Researcher: Which surface of the target does this binder cover? The target is an amidohydrolase-related domain-containing protein from Actinomycetes, and the design is a 66-residue minibinder.

Target: MTSDRAPFDMFAILVSHGVFSRHPKLRVSSIEAGAEWVPNLIKKLKKAYSQQPFMFGKDPVEDFCEHVWVAPFYEDDIVLLAETIGVEKLMFGSDFPHAEGLEVPTAFIHDLHGFNDADIRKIMHHNVVEFLGL

Starting binder: SRPRIAEFRYRGAPFTVVAEGDDLELEVRVDERRRALIIRLPGDEPRFPYAASDPLPTVTSFVLRR

In silico complex, binder last:
Amino acid sequence: MTSDRAPFDMFAILVSHGVFSRHPKLRVSSIEAGAEWVPNLIKKLKKAYSQQPFMFGKDPVEDFCEHVWVAPFYEDDIVLLAETIGVEKLMFGSDFPHAEGLEVPTAFIHDLHGFNDADIRKIMHHNVVEFLGL
Amino acid sequence: SRPRIAEFRYRGAPFTVVAEGDDLELEVRVDERRRALIIRLPGDEPRFPYAASDPLPTVTSFVLRR
Repeated sequence: MTSDRAPFDMFAILVSHGVFSRHPKLRVSSIEAGAEWVPNLIKKLKKAYSQQPFMFGKDPVEDFCEHVWVAPFYEDDIVLLAETIGVEKLMFGSDFPHAEGLEVPTAFIHDLHGFNDADIRKIMHHNVVEFLGL
Repeated sequence: SRPRIAEFRYRGAPFTVVAEGDDLELEVRVDERRRALIIRLPGDEPRFPYAASDPLPTVTSFVLRR
């Protein structure tokens, strides 16, 4: 586990205290922290829900995925991230204030080869528009 | 009308929050050493949602109400 515990802890708090379920229009994004924390959080939320379902007003994974957008680093496993939280919640490219303002390397383009054109347009642009409510 | 957008930091990591309607004040409080995070959107909008980290000197809380 890397030292990127801040987003893990932030979203664990928000979900476990019912912030998103009480604030259905609230949206939060994690930027400049990569995405390695996401699969671990989802695994923990699934386990907590199975052990103590009455502690949650709704499925905490659904709660997280409905309210949280993530900007991965280009070197993160972007396909796994999309499988975990949905392609609609990924923000990638130059339209958001993210460290990924790097020039597009060949490896970066390779990491997106697993997505169709419509999903690439979502990840690179439309998902940010939805997050902001534009 | 329009969404209010704010950027905040929690333990050094940046986050962006978008709030609408009655969601203008939220406080998350779990543990004073770790998770006492209060994010309150100011009356001013950030200059630019994805680049406007510095115009939010008073983003201090989300206030949870139950």

Modeller: It covers an exposed strand and the neighbouring helices. The binder's second strand pairs with the backbone of target R27 and S29, while binder F15 rests against target P7, M10, F11 and S30. All structures and mutation effects here are inferred from computation, not measured.

Researcher: Call the best binder so far the parent. What does the first trial, F to Y at position 15, V to L at 30 and R to K at 66, do to binding?

Modeller: It impairs predicted binding. Y15 keeps the phenylalanine's contacts, L30 has no lasting ones, K66 loses a faint touch on target R22, and the binder shifts. These contacts reveal no clear cause.

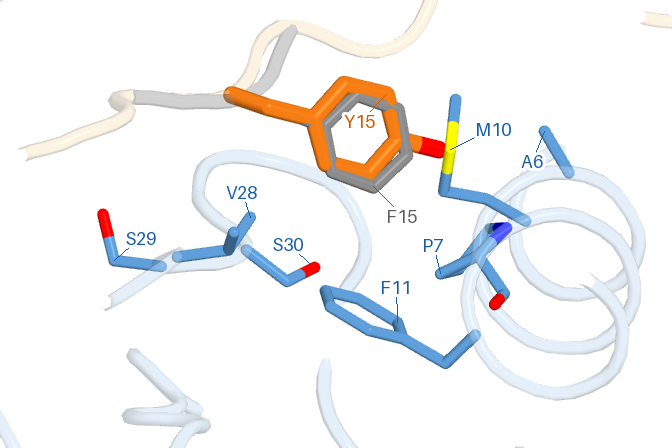
F to Y at position 15, old side chain gray and new orange, with target A6, P7, M10, F11 and S30 in blue. Dashes in these pictures mark polar contacts in a single prediction; a bond that most other predictions lack is treated as absent in the text.

Researcher: How would you classify R to E at position 29, V to I at 30 and R to Q at 66?

Modeller: Predicted binding is essentially unchanged, so the parent stays. Positions 29 and 30, on the third strand, make no steady target contact, which may be why even a charge reversal is tolerated.

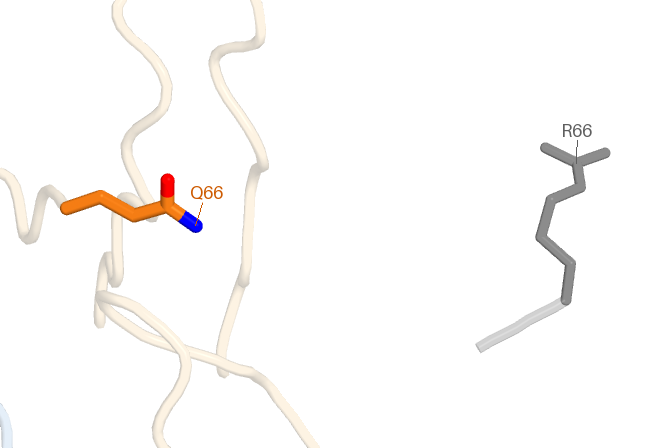
R to Q at position 66, with the old binder overlaid on the new pose.

Researcher: Do F to W at position 15, R to L at 35 and Y to I at 50 make a weaker binder?

Modeller: Yes, a far weaker one in the prediction, with no reliable placement. Only position 15 contacts the target in the parent. Tryptophan may be too bulky there, though the other mutations could affect the fold.

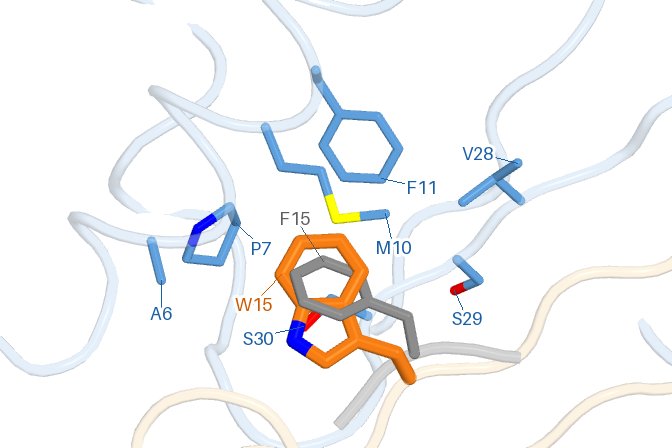
F to W at position 15, with target P7, M10, F11 and S30.

Researcher: What is expected from E to D at position 7, Y to F at 10 and E to S at 20?

Modeller: Binding is likely impaired relative to the parent. Binder F10 loses target M10. In a different pose, S20 hydrogen-bonds to target R27 and F131, which may not repay the loss of the glutamate's salt bridge to R27.

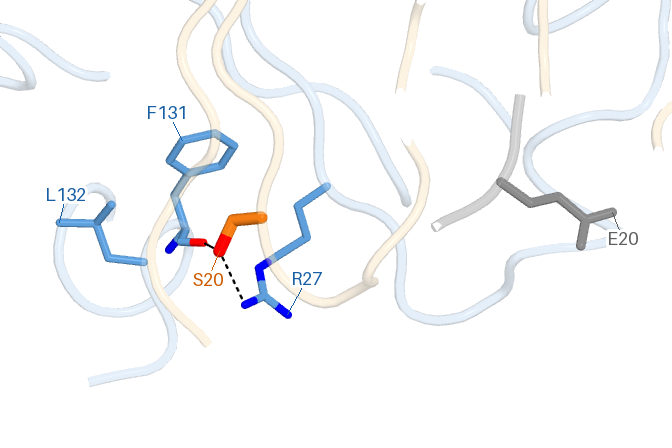
E to S at position 20, with target R27, F131 and L132 and the old binder overlaid on the new pose.

Researcher: Suppose it had E to L at position 7, R to K at 11 and R to L at 35. Would it bind more poorly?

Modeller: Yes, much more poorly, by prediction. The parent's loop residue R11 forms a salt bridge with target D9, but this variant's pose is too uncertain to say whether lysine does. L35 appears in both large losses so far, so it is also suspect.

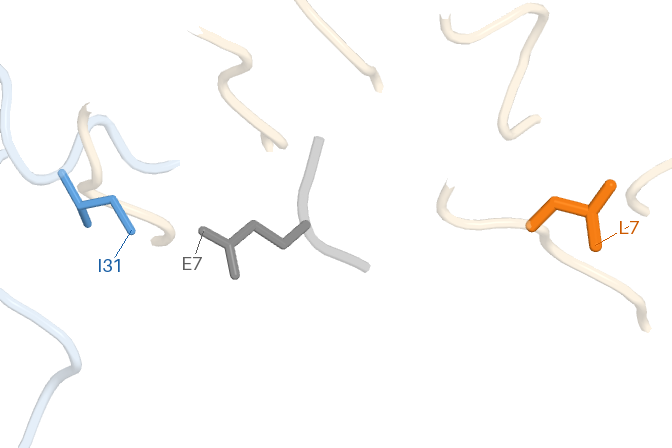
E to L at position 7, with target I31 and the variant overlaid on the earlier pose.

Researcher: What do R to K at position 11, A to Q at 19 and F to I at 62 do?

Modeller: They impair modelled binding, again leaving no trustworthy pose. Lysine's shorter reach might matter, as might a larger residue at 19, where alanine grazes target L26. Neither is tested alone.

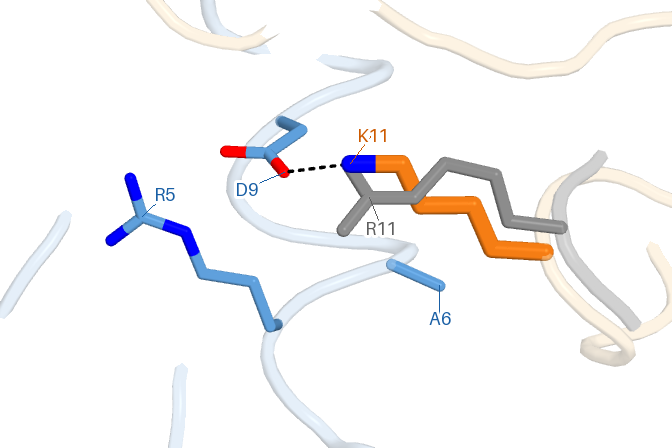
R to K at position 11, with target R5, A6 and D9.

Researcher: Classify R to Q at position 11, F to Y at 15 and A to S at 51.

Modeller: Computed binding is about unchanged. Q11 trades the salt bridge for contact with target A6, while Y15 keeps its packing and hydrogen-bonds to that alanine's backbone. In this combination, the bridge is dispensable and tyrosine is tolerated.

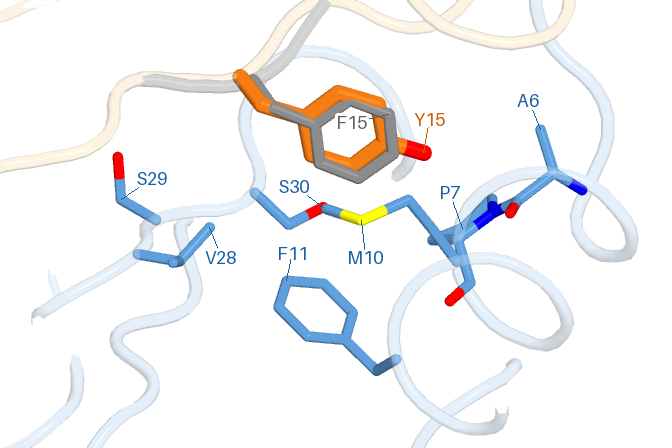
F to Y at position 15, with target A6, P7, M10 and F11.

Researcher: Do F to E at position 15, P to V at 49 and A to K at 51 weaken binding?

Modeller: Yes, it is predicted weaker, with no dependable placement. Putting a carboxylate in the ring's largely nonpolar site is a plausible cause, since the other two positions lack steady contacts in the parent.

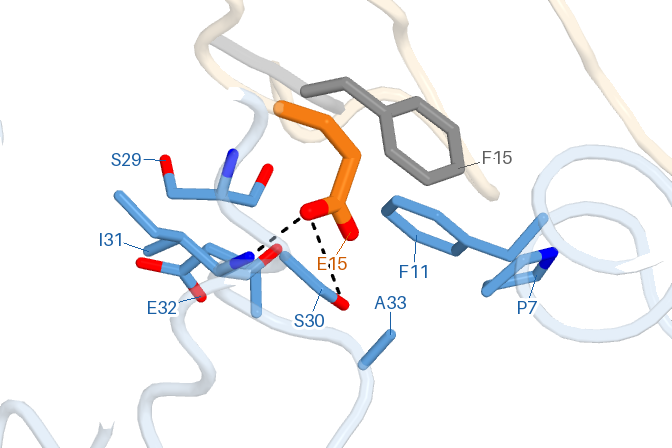
F to E at position 15, with target P7, F11, S30 and E32.

Researcher: Give the expected outcome of V to K at position 18, V to Y at 30 and A to Y at 51.

Modeller: Likely worse than the parent. K18 keeps the strand pairing and the packing against target F131 and L132, but brings a positive charge beside target R27, whose salt bridge with binder E20 disappears. Repulsion may outweigh a new hydrogen bond to the target backbone.

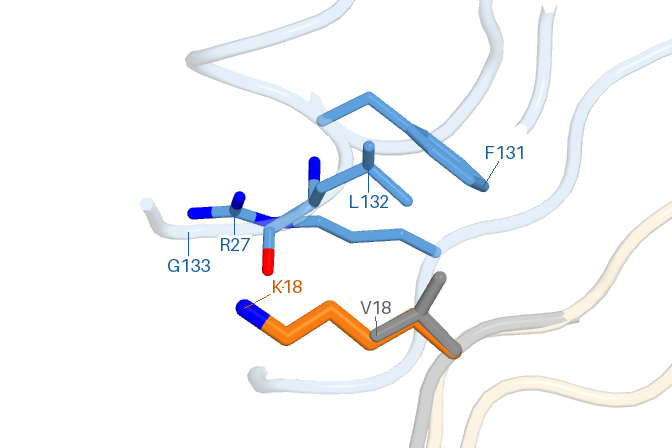
V to K at position 18, with target R27, F131 and L132.

Researcher: With P to R at position 3, T to V at 16 and R to H at 35, would it be a poorer binder?

Modeller: No, a better one in the prediction, and all three mutations enter the new parent. R3 hydrogen-bonds to the backbone of target L132 and G133, which proline only brushes. V16 keeps its pairing with target S29 and packs against target P97 as well as F131, nonpolar neighbours that may prefer a methyl to threonine's hydroxyl. Either change could contribute; H35 has no steady contact.

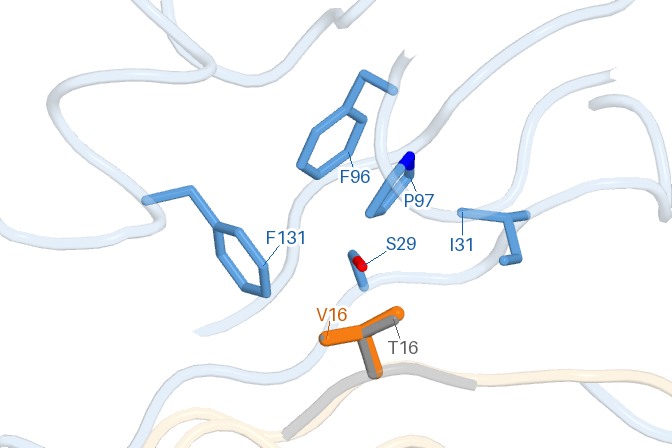
T to V at position 16, with target S29, P97 and F131.

Researcher: Explain the effect of E to K at position 7, L to F at 26 and R to L at 65.

Modeller: They leave predicted binding much as it was. Positions 7 and 26 lose only glancing contacts, and 65 has none to lose. Elsewhere, binder D44 gains target H23 while binder F62 leaves target I13.

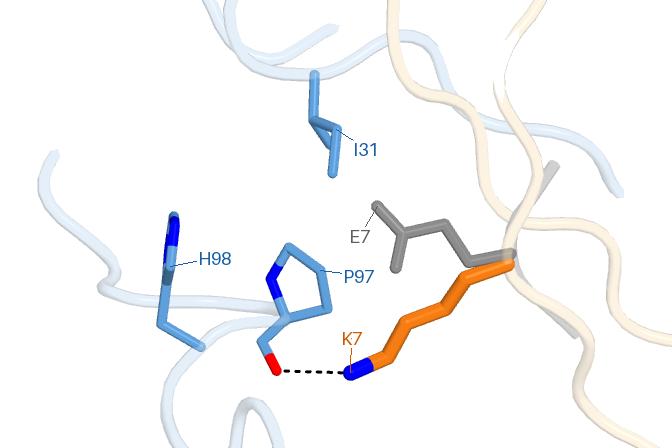
E to K at position 7, with target I31, P97 and H98.

Researcher: Is binding increased, decreased or unchanged by V to I at position 16, L to M at 41 and L to V at 64?

Modeller: Roughly unchanged, as modelled. I16 additionally reaches target I31, and M41 lies against target H23 as leucine does. These similar nonpolar side chains seem acceptable, but are not carried forward.

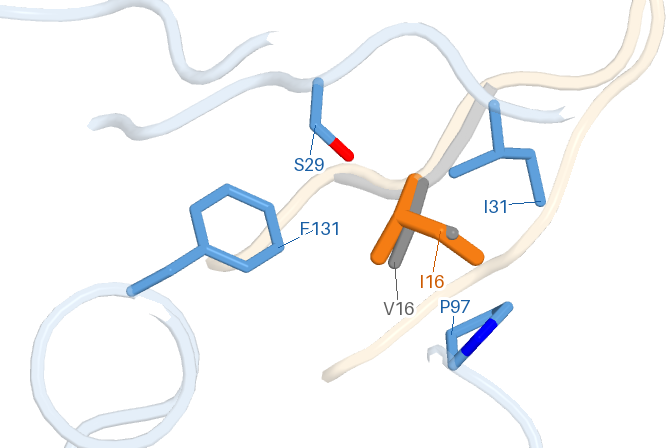
V to I at position 16, with target S29, I31, P97 and F131.

Researcher: Do H to R at position 35, D to V at 44 and P to I at 46 make it weaker?

Modeller: No, it is predicted to be far stronger, and becomes the parent. On the fifth strand, I46 packs against target H17 and V19, where proline has no steady contact, and V44 grazes target H23. The restored R35 stays out of the interface. As the pose shifts, binder R9 pairs with target E32, binder L41 meets target L26 and binder P42 hydrogen-bonds to target H23, though some packing is lost elsewhere. Broader nonpolar coverage may help, but no mutation is isolated.

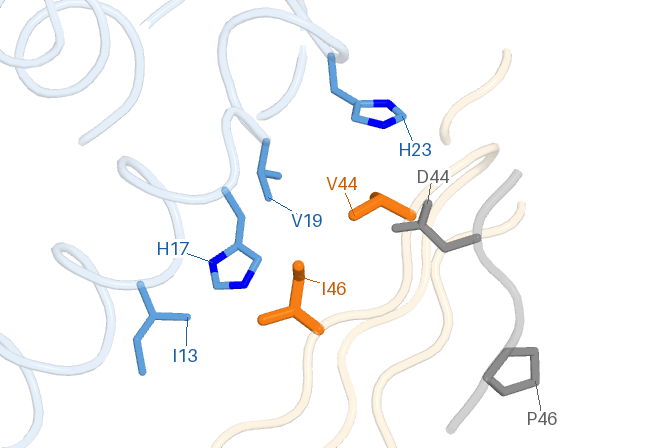
P to I at position 46 and D to V at 44, with target H17, V19 and H23 and the old binder overlaid on the new pose.

Researcher: What is expected of F to L at position 8, Y to T at 10 and V to N at 44?

Modeller: Binding is likely to fall far below the parent's. Both first-strand rings cover target M10, and neither smaller replacement does. Binder R11 also loses target A6 and D9. New hydrogen bonds from N44 to target R22 and H23 apparently cannot compensate.

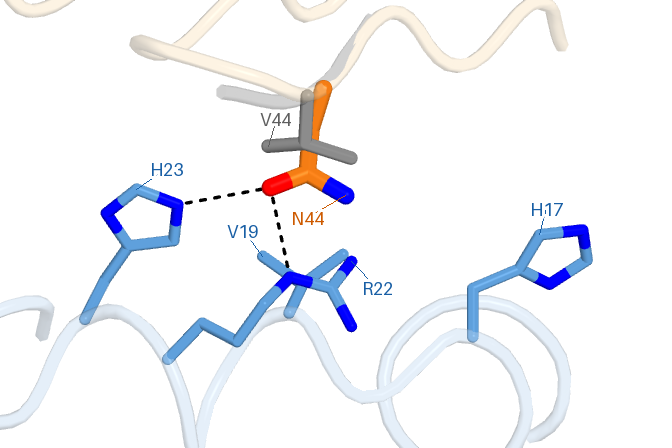
V to N at position 44, with target H17, V19, R22 and H23.

Researcher: Suppose R to G at position 3, V to G at 44 and F to Y at 48 were present. Would binding suffer?

Modeller: No, it is computed to be about as good. Both glycines lose contact, suggesting that R3 and V44 are not essential here. Y48 keeps the ring's packing against target M10 and I13, loses target L14 and hydrogen-bonds to the methionine's backbone. The parent stays.

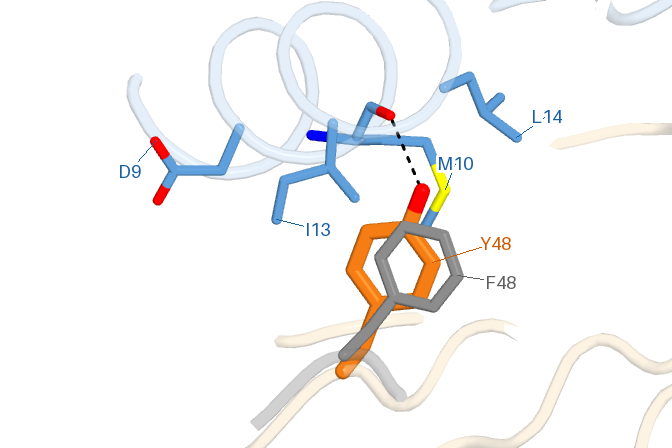
F to Y at position 48, with target M10, I13 and L14.

Researcher: What do R to N at position 11, F to I at 15 and D to N at 23 do?

Modeller: They greatly impair predicted binding. I15 retains target F11 and S30 but loses P7 and M10, probably because it cannot span the site as a ring does. N11 loses the bridge to target D9, while N23 preserves the contacts with target H23.

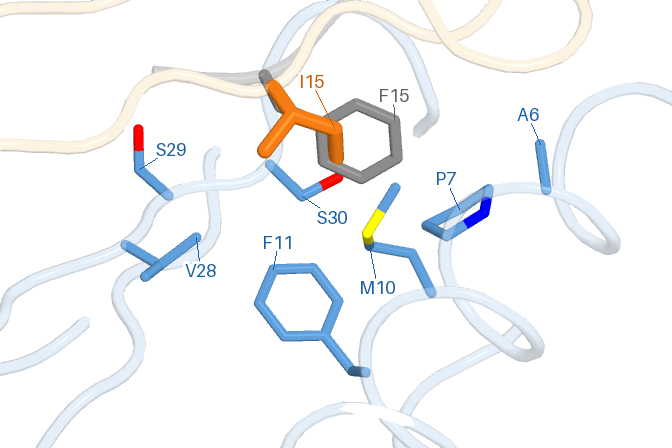
F to I at position 15, with target P7, M10, F11 and S30.

Researcher: Classify A to R at position 13, E to Q at 20 and L to E at 64.

Modeller: Predicted binding is about unchanged. R13 leaves target P7 and gains a salt bridge to target D4, but binder R9 loses its bridge to target E32. Q20 holds target R27 by a hydrogen bond instead of a charge pair. The gains and losses may cancel.

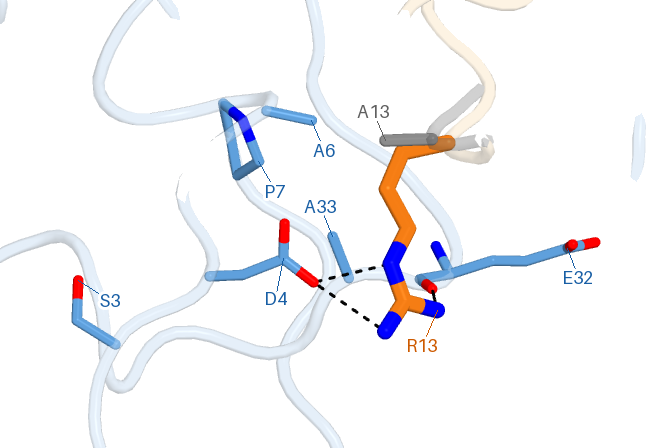
A to R at position 13, with target D4, A6, P7 and E32.

Researcher: Do D to Y at position 23, G to W at 43 and F to V at 48 weaken it?

Modeller: Yes, modelled binding is far weaker. Y23 loses target H23, and V48 gives up target M10, I13 and L14, merely brushing target L26. Bulky W43 lands by target A6 and A33, whereas glycine sits near target R22. With the pose shifted, lost packing and an altered loop are both plausible causes.

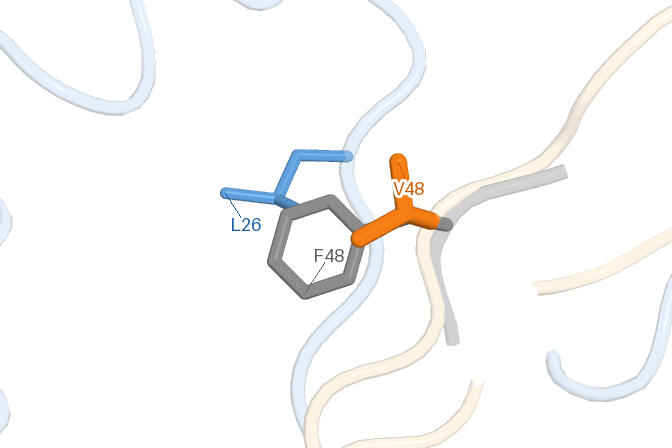
F to V at position 48, with target L26 and the old binder overlaid on the new pose.

Researcher: Which design is best overall?

Modeller: The one from trial 13, predicted to bind far better than the start, with a confident interface. It carries R3, V16, V44 and I46.

Final binder: SRRRIAEFRYRGAPFVVVAEGDDLELEVRVDERRRALIIRLPGVEIRFPYAASDPLPTVTSFVLRR

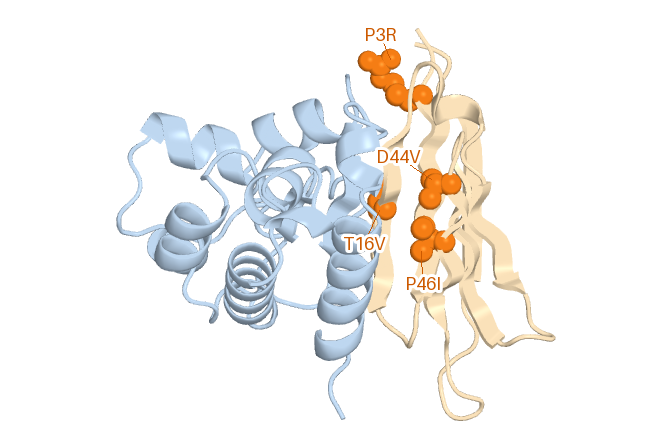
The final complex, target pale blue and binder pale orange, with side chains that differ from the start as orange spheres.

Researcher: What does this target want from a binder?

Modeller: The predictions favor a strand paired with target R27, S29 and I31, carrying phenylalanine at 15, valine or isoleucine at 16 and valine at 18. Tyrosine at 15 is tolerated in one of two combinations. They also favor covering the target's helices, with aromatic rings at binder positions 8, 10 and 48 around target M10, and isoleucine at 46 against target H17 and V19. Polar partners complete the site: glutamate or glutamine at 20 for target R27, and a hydrogen-bonding residue at 23 for target H23.

Because the mutations come in groups, the warnings are inferences: avoid charged, aliphatic or oversized residues at 15, a positive charge at 18, and smaller replacements for the rings around target M10.